Substitutions in an antibody Fv against a CSD domain-containing protein

A lone histidine, on a strand just ahead of a short helix, lies where both antibody chains meet the target, a CSD domain-containing protein. The structures and binding changes described here are computed by structure prediction, and none is measured.

Target sequence: MSTGKVKFFNQTKGFGFIIEDESNTEYFVHSTGLIDNIDEGDSVEFELVEGRKGMIAGEVKKVS

Starting Fv: VH: QVQLVESGGGVVQPGRSLRLSCAASGFTFSKYAMHWVRQAPGKGLEWVAVILARNSKKYSVDSVKGRFTISRDNSKNTLFLQMNSLRAEDTAVYYCAKDIDSYYDQVGMDVWGQGTTVTVSS VL: QSVLTQPPSVSAAPGQKVTISCSGSSSNLRYRAVSWYQQLPGTAPKLLIYDNDERPSGIPDRFSGSKSGTSTTLGITGLQTGDEADYYCGTSEGGTRHFVFGGGTKLTVL

Here is the predicted structure of the unmutated complex.
Amino acid sequence: MSTGKVKFFNQTKGFGFIIEDESNTEYFVHSTGLIDNIDEGDSVEFELVEGRKGMIAGEVKKVS
Amino acid sequence: QVQLVESGGGVVQPGRSLRLSCAASGFTFSKYAMHWVRQAPGKGLEWVAVILARNSKKYSVDSVKGRFTISRDNSKNTLFLQMNSLRAEDTAVYYCAKDIDSYYDQVGMDVWGQGTTVTVSS
Amino acid sequence: QSVLTQPPSVSAAPGQKVTISCSGSSSNLRYRAVSWYQQLPGTAPKLLIYDNDERPSGIPDRFSGSKSGTSTTLGITGLQTGDEADYYCGTSEGGTRHFVFGGGTKLTVL
């Protein structure tokens, strides 16, 4: 389980990026990987899963 | 060639059980989420259940929860729907469908079987 | 549970363009990937559009999808009599992981 902040989420295209807290690595997130709706600046927890072009964020939930 | 073939439909009385099967070929079955979708006579599509590839979690529409169970056998490339406590409103053509993407779940259903008919009547 | 609303029917002449709308609540459809399906009479559904605006291989470019806010649209240009069918939109729900279809739209080509 990883934590990070939402860099952005483009609602029209259905994707965004999350910056992982520990590593500052950017991870792609597709709308199908969202548990909660997210927007820029939200704090989230997520799983790293294998995507087509490397690891991506899945099971993304907002943290309080 | 990607192909899905459903079987196991039939005419049954209310309260009885049926088990539907969906034989898959032409793709790496274990990598894709799989769905059951039904269509009552003269009605629209109703999603019934999904089994995810990534974490094997199962989800179903509320009206069948506790009665229907989706499952898969990856070694036999087969999807199942166990239908218990059948009701008249479960009468429909049942389709199995493959999710289009092996990395995202529930993006869209790109391959469908021809359907198998379940009729629940007294 | 989410509801996806489609007009019950649309019609247009051969060669014309038609659009079919699909709308839902602002919090559901705004963040979700939408797919579109064609069901010819007596056949299984066929995927036309996924991920809001992507066409699977083999679907001609006269079929198009778009999404703006809580509304999505399937566009069909150069209508043919073979396009008479029912059309459904669909999307997933986040935490429930349920999938939901719209009620369907019957296209008549006159």

Numbering runs sequentially along each chain, without an antibody scheme. Each mutant is made from and compared with the working design, the best so far, and only improvements are carried forward.

The first mutant changes Y to N at heavy-chain position 104, in CDR-H3, where the tyrosine rests against target F28, H30 and I56. With this substitution, the Fv is predicted to bind about as well, and tyrosine stays. Asparagine keeps only the H30 contact, while heavy-chain D105 gains a backbone hydrogen bond to target T32, which may offset the lost packing.

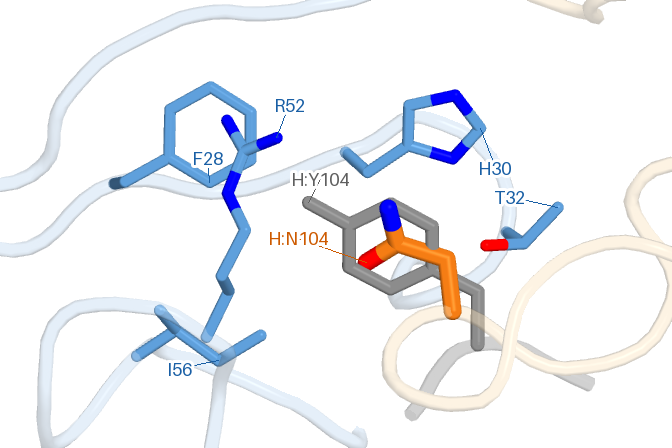
Y to N at heavy-chain position 104, with the old side chain gray, the new one orange and target F28, H30, T32, R52 and I56 blue. In every panel, a dashed line is a polar contact in that particular model; a bond that most other predictions lack is treated as absent in the text.

D to T at heavy-chain position 105 replaces an aspartate that only grazes target T32. Predicted binding is greatly improved, and this mutant becomes the working design. Threonine makes equally little contact, but heavy-chain Y104 gains packing on target T32 and loses it on I56. These shifts hardly explain so large a gain; removing the charge or altering the loop's preferred shape may contribute.

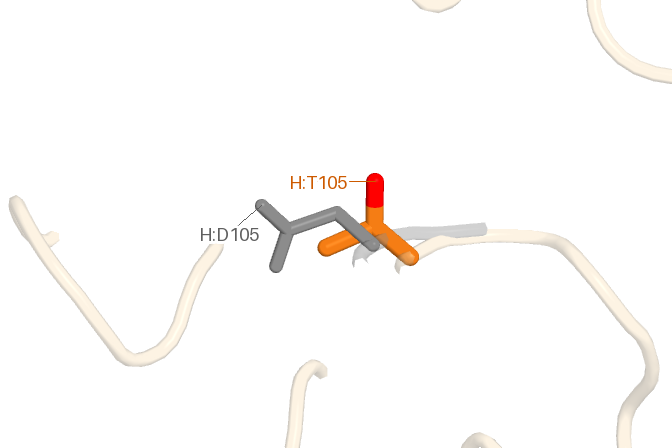
D to T at heavy-chain position 105, with no target residue near enough to draw.

Y to D at heavy-chain position 103 replaces a CDR-H3 ring lying along target E50, G51 and R52. There is reason to expect much weaker binding, so tyrosine remains. The mutant cannot be placed reliably on the target. Aspartate probably lacks the broad face needed to cover this stretch, and E50 may repel it.

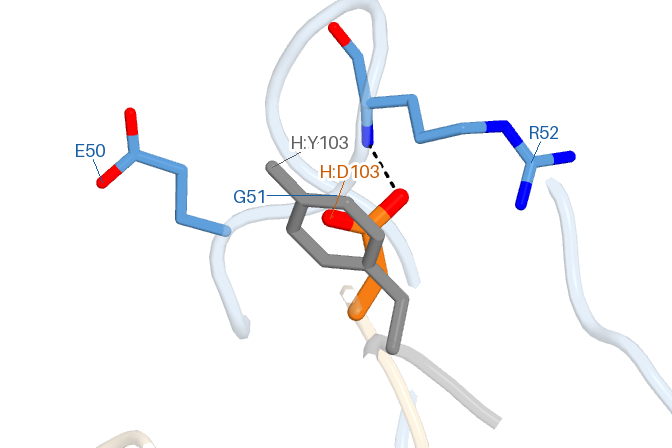
Y to D at heavy-chain position 103, beside target E50, G51 and R52.

Y to Q at heavy-chain position 104 removes a ring that now leans on target H30 and T32. For this mutant, predicted affinity declines, and it is set aside. Glutamine both touches and hydrogen-bonds to H30 but loses T32, suggesting that a polar bond does not repay the ring's wider packing.

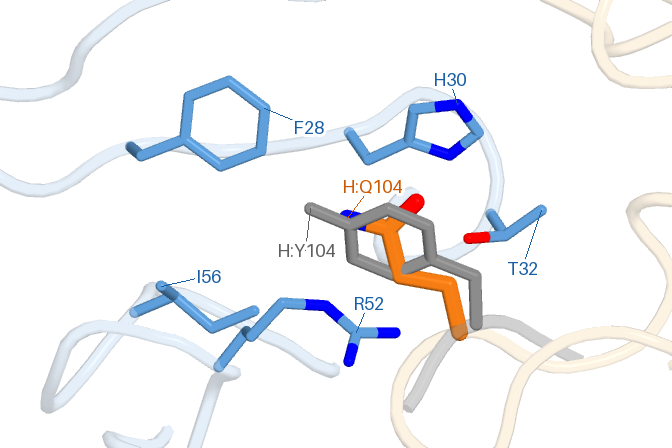
Y to Q at heavy-chain position 104, near target F28, H30, T32 and I56.

G to M at light-chain position 94 adds a side chain in CDR-L3, where glycine just brushes target L34 and I35. With methionine in place, the Fv is predicted to bind worse, and the working design stands. Methionine lies against target D36 and N37, while light-chain D51 loses its packing on target H30. A long hydrophobic group is probably a poor match for these polar loop residues.

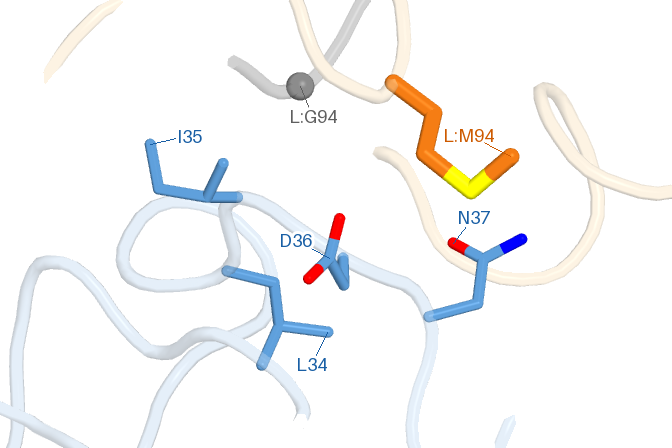
G to M at light-chain position 94, beside target L34, I35, D36 and N37.

Y to E at heavy-chain position 104 puts an acid in place of the ring contacting target H30 and T32. Modelled binding is severely compromised, and the substitution is dropped. No dependable bound arrangement emerges. Glutamate fares worse than the similarly shaped glutamine, perhaps because partly burying a charge adds to the cost of losing the ring.

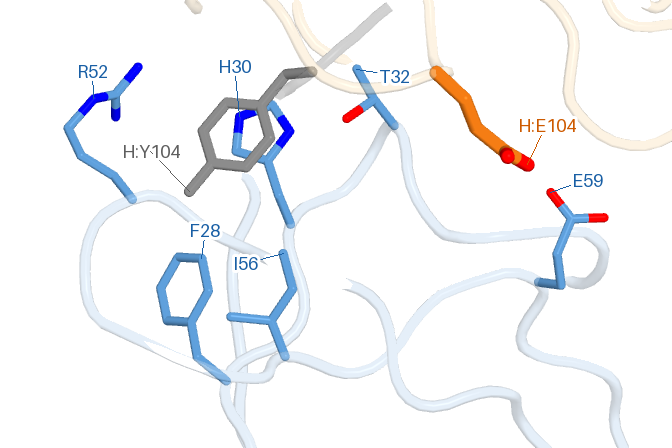
Y to E at heavy-chain position 104, overlaid on the earlier design's pose near target F28, H30, T32 and E59.

D to G at light-chain position 53, in CDR-L2, removes an aspartate that forms a salt bridge with target K13. Binding is expected to be about unchanged, and aspartate stays. Glycine has no lasting target contact, so the bridge seems to contribute little, as is common when water competes for both charges.

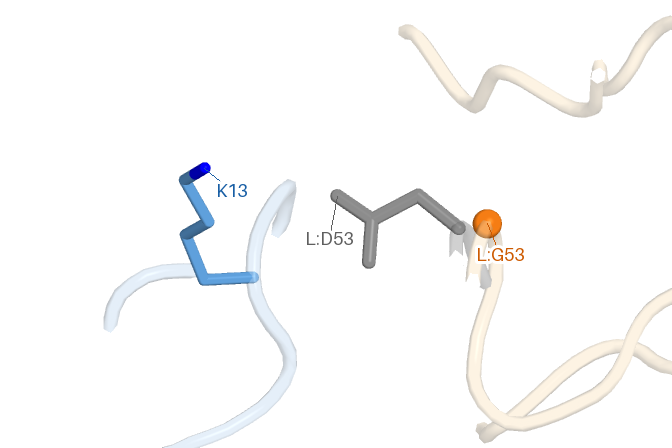
D to G at light-chain position 53, beside target K13.

Y to A at heavy-chain position 104 trims the side chain resting on target H30 and T32 to a methyl group. Computed affinity falls sharply, and tyrosine is retained. The mutant's placement is uncertain, but alanine is presumably too small to span the two target residues.

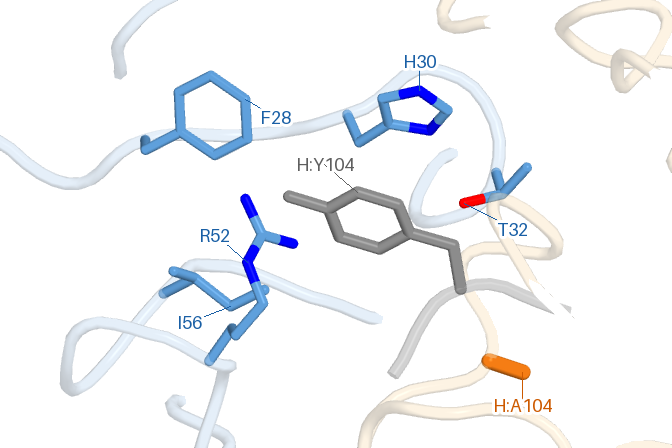
Y to A at heavy-chain position 104, near target F28, H30, T32 and I56.

Y to N at heavy-chain position 104 is now made alongside heavy-chain T105, where the tyrosine contacts target H30 and T32. This Fv is predicted to bind far worse and is not kept. It has no well-defined binding geometry. The same substitution is neutral alongside heavy-chain D105, so dependence on the ring appears to vary with its neighbour, possibly because the compensating backbone bond is less accessible with threonine.

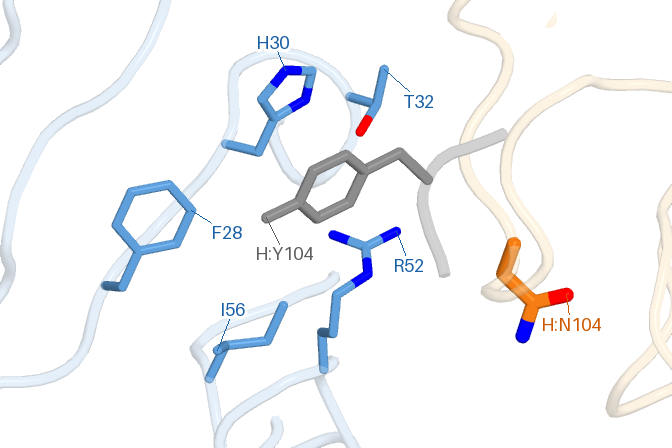
Y to N at heavy-chain position 104, overlaid on the earlier design's pose near target F28, H30, T32 and I56.

D to P at heavy-chain position 101 replaces the CDR-H3 aspartate that makes a salt bridge with target R52. Predicted binding is badly compromised, so aspartate remains. The complex cannot be modelled with confidence. Proline cannot pair with arginine and also constrains the backbone, and either effect could be responsible.

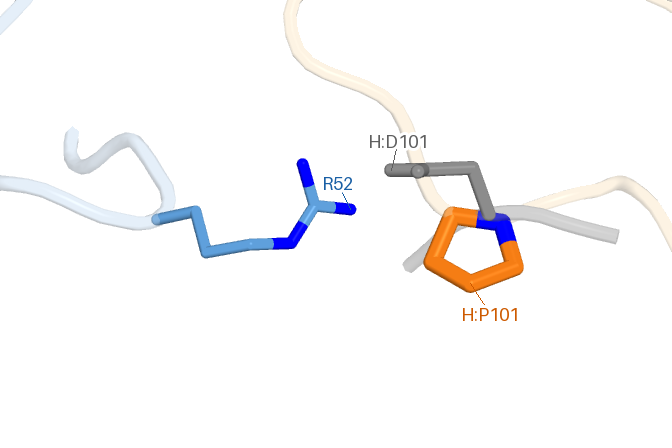
D to P at heavy-chain position 101, overlaid on the earlier design's pose beside target R52.

R to L at light-chain position 97 replaces a CDR-L3 arginine that hydrogen-bonds to the backbone of target T32 and pairs with target E59. Much weaker binding is expected, and arginine stays. The new contacts cannot be assigned reliably, but leucine's side chain can supply neither polar interaction, which probably accounts for part of the loss.

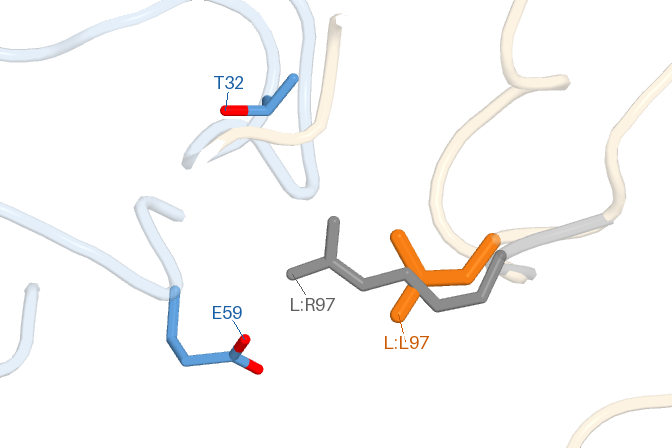
R to L at light-chain position 97, overlaid on the earlier design's pose beside target T32 and E59.

G to N at light-chain position 94 replaces the glycine skimming target L34 and I35. Predicted affinity improves, and the substitution joins the working design. Asparagine rests on target N37 and hydrogen-bonds to its backbone, so a short amide seems to suit this loop better than methionine does. Heavy-chain K57 gains a salt bridge with target E47, heavy-chain Y59 a hydrogen bond to target E59, and light-chain R32 packing on target L34. Light-chain A33 and D51 release target S31 and H30, respectively. This wider rearrangement may share in the gain.

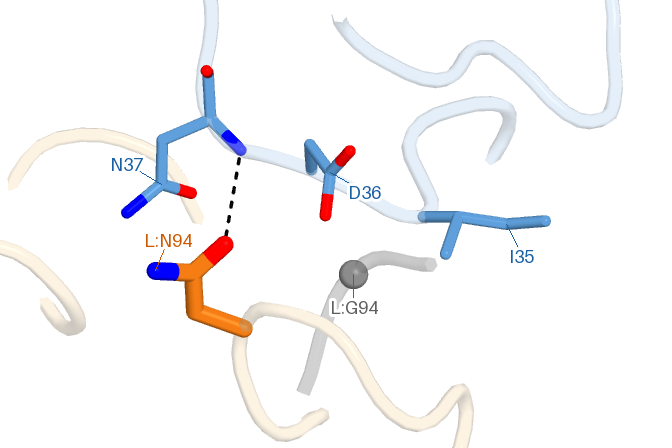
G to N at light-chain position 94, with the old binder overlaid on the new pose beside target I35, D36 and N37.

F to W at light-chain position 99 enlarges a CDR-L3 residue with no persistent target contact. With tryptophan, the Fv is predicted to bind worse, and phenylalanine remains. Tryptophan also makes no stable contact, yet heavy-chain R54 loses its salt bridge with target E50, and heavy-chain Y104 shifts from target T32 to I56. The larger ring may act indirectly, by altering how the two chains fit together.

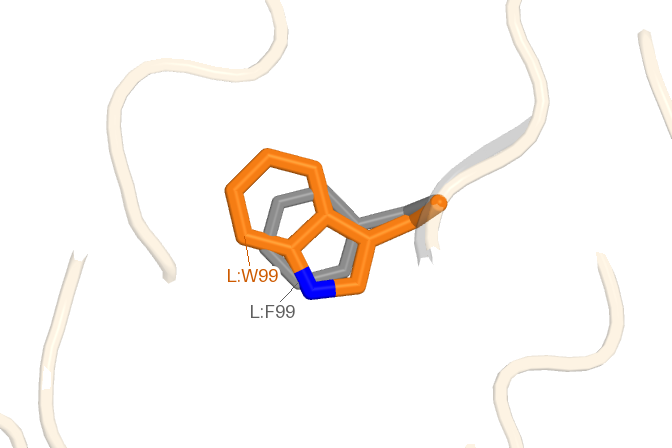
F to W at light-chain position 99, with no target residue near enough to draw.

T to P at heavy-chain position 105 replaces the threonine in glancing contact with target T32. Modelled binding is improved, and proline is carried forward. It too only grazes T32, so the contacts do not explain the gain. Proline may favor a CDR-H3 shape that presents the neighbouring tyrosines to the target.

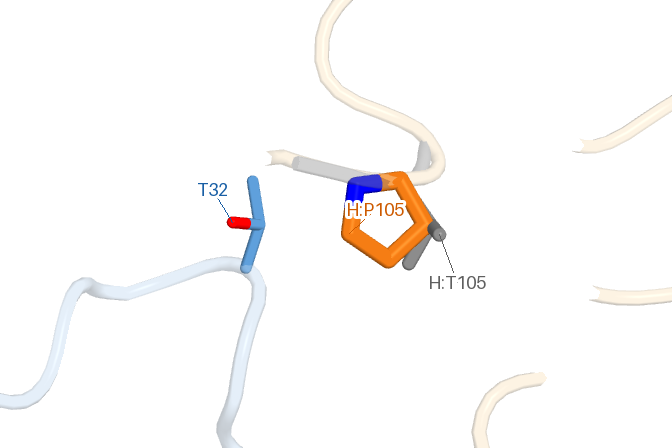
T to P at heavy-chain position 105, beside target T32.

R to M at light-chain position 97 exchanges the arginine linking target E59 and the T32 backbone. There is reason to expect weaker binding, so the working design is unchanged. Methionine settles against target I35. Heavy-chain L52, N55 and K57 form new interactions with target E59, and heavy-chain N55 gives up target E47. These contacts apparently do not replace the arginine's. The loss is milder than with leucine, although the backgrounds differ.

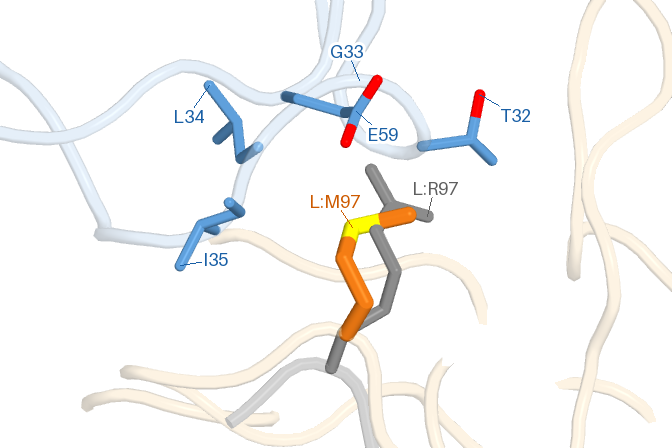
R to M at light-chain position 97, near target T32, I35 and E59.

R to K at light-chain position 32 changes a CDR-L1 arginine that lies against target L34 and hydrogen-bonds to target N37 and the backbones of L34 and I35. Predicted affinity declines steeply, and arginine is retained. Lysine only brushes target S31, L34 and I35, while light-chain R97 gains packing on I35. Because the charge is preserved, what matters is probably arginine's reach and its flat array of hydrogen-bond donors.

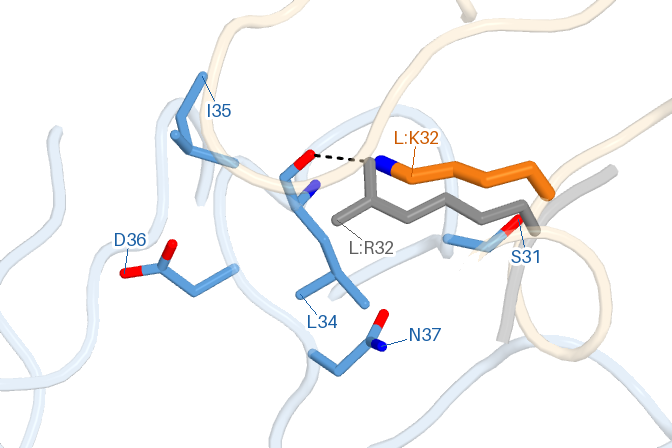
R to K at light-chain position 32, near target S31, L34, I35 and N37.

The best design overall carries D to P at heavy-chain position 105, reached through threonine, and G to N at light-chain position 94. It is predicted to bind far better than the start, with a confidently modelled interface.

Final Fv: VH: QVQLVESGGGVVQPGRSLRLSCAASGFTFSKYAMHWVRQAPGKGLEWVAVILARNSKKYSVDSVKGRFTISRDNSKNTLFLQMNSLRAEDTAVYYCAKDIDSYYPQVGMDVWGQGTTVTVSS VL: QSVLTQPPSVSAAPGQKVTISCSGSSSNLRYRAVSWYQQLPGTAPKLLIYDNDERPSGIPDRFSGSKSGTSTTLGITGLQTGDEADYYCGTSENGTRHFVFGGGTKLTVL

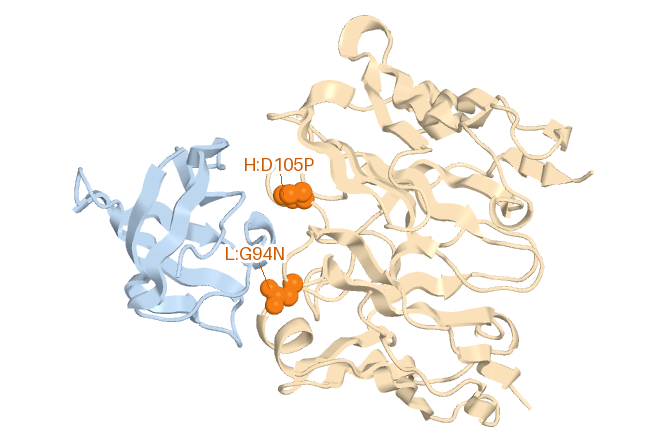
The whole final complex, with the target pale blue, the binder pale orange and side chains that differ from the start as orange spheres.

On the heavy chain, the predictions favor aspartate at 101 facing target R52, tyrosine at 103 covering target E50 to R52, and tyrosine at 104 against target H30 and T32. Heavy-chain position 105 prefers proline, then threonine, to aspartate, despite making little contact. On the light chain, they favor polar side chains that engage the target's backbone: arginine at 32 for target L34 and I35, asparagine at 94 for target N37, and arginine at 97 for target T32, with a salt bridge to target E59.

The predictions argue against smaller or acidic replacements for the two heavy-chain tyrosines once heavy-chain D105 is replaced, and against proline at heavy-chain 101. On the light chain, they disfavor lysine at 32, hydrophobic replacements at 94 or 97, and tryptophan at 99, whereas the salt bridge from position 53 appears dispensable.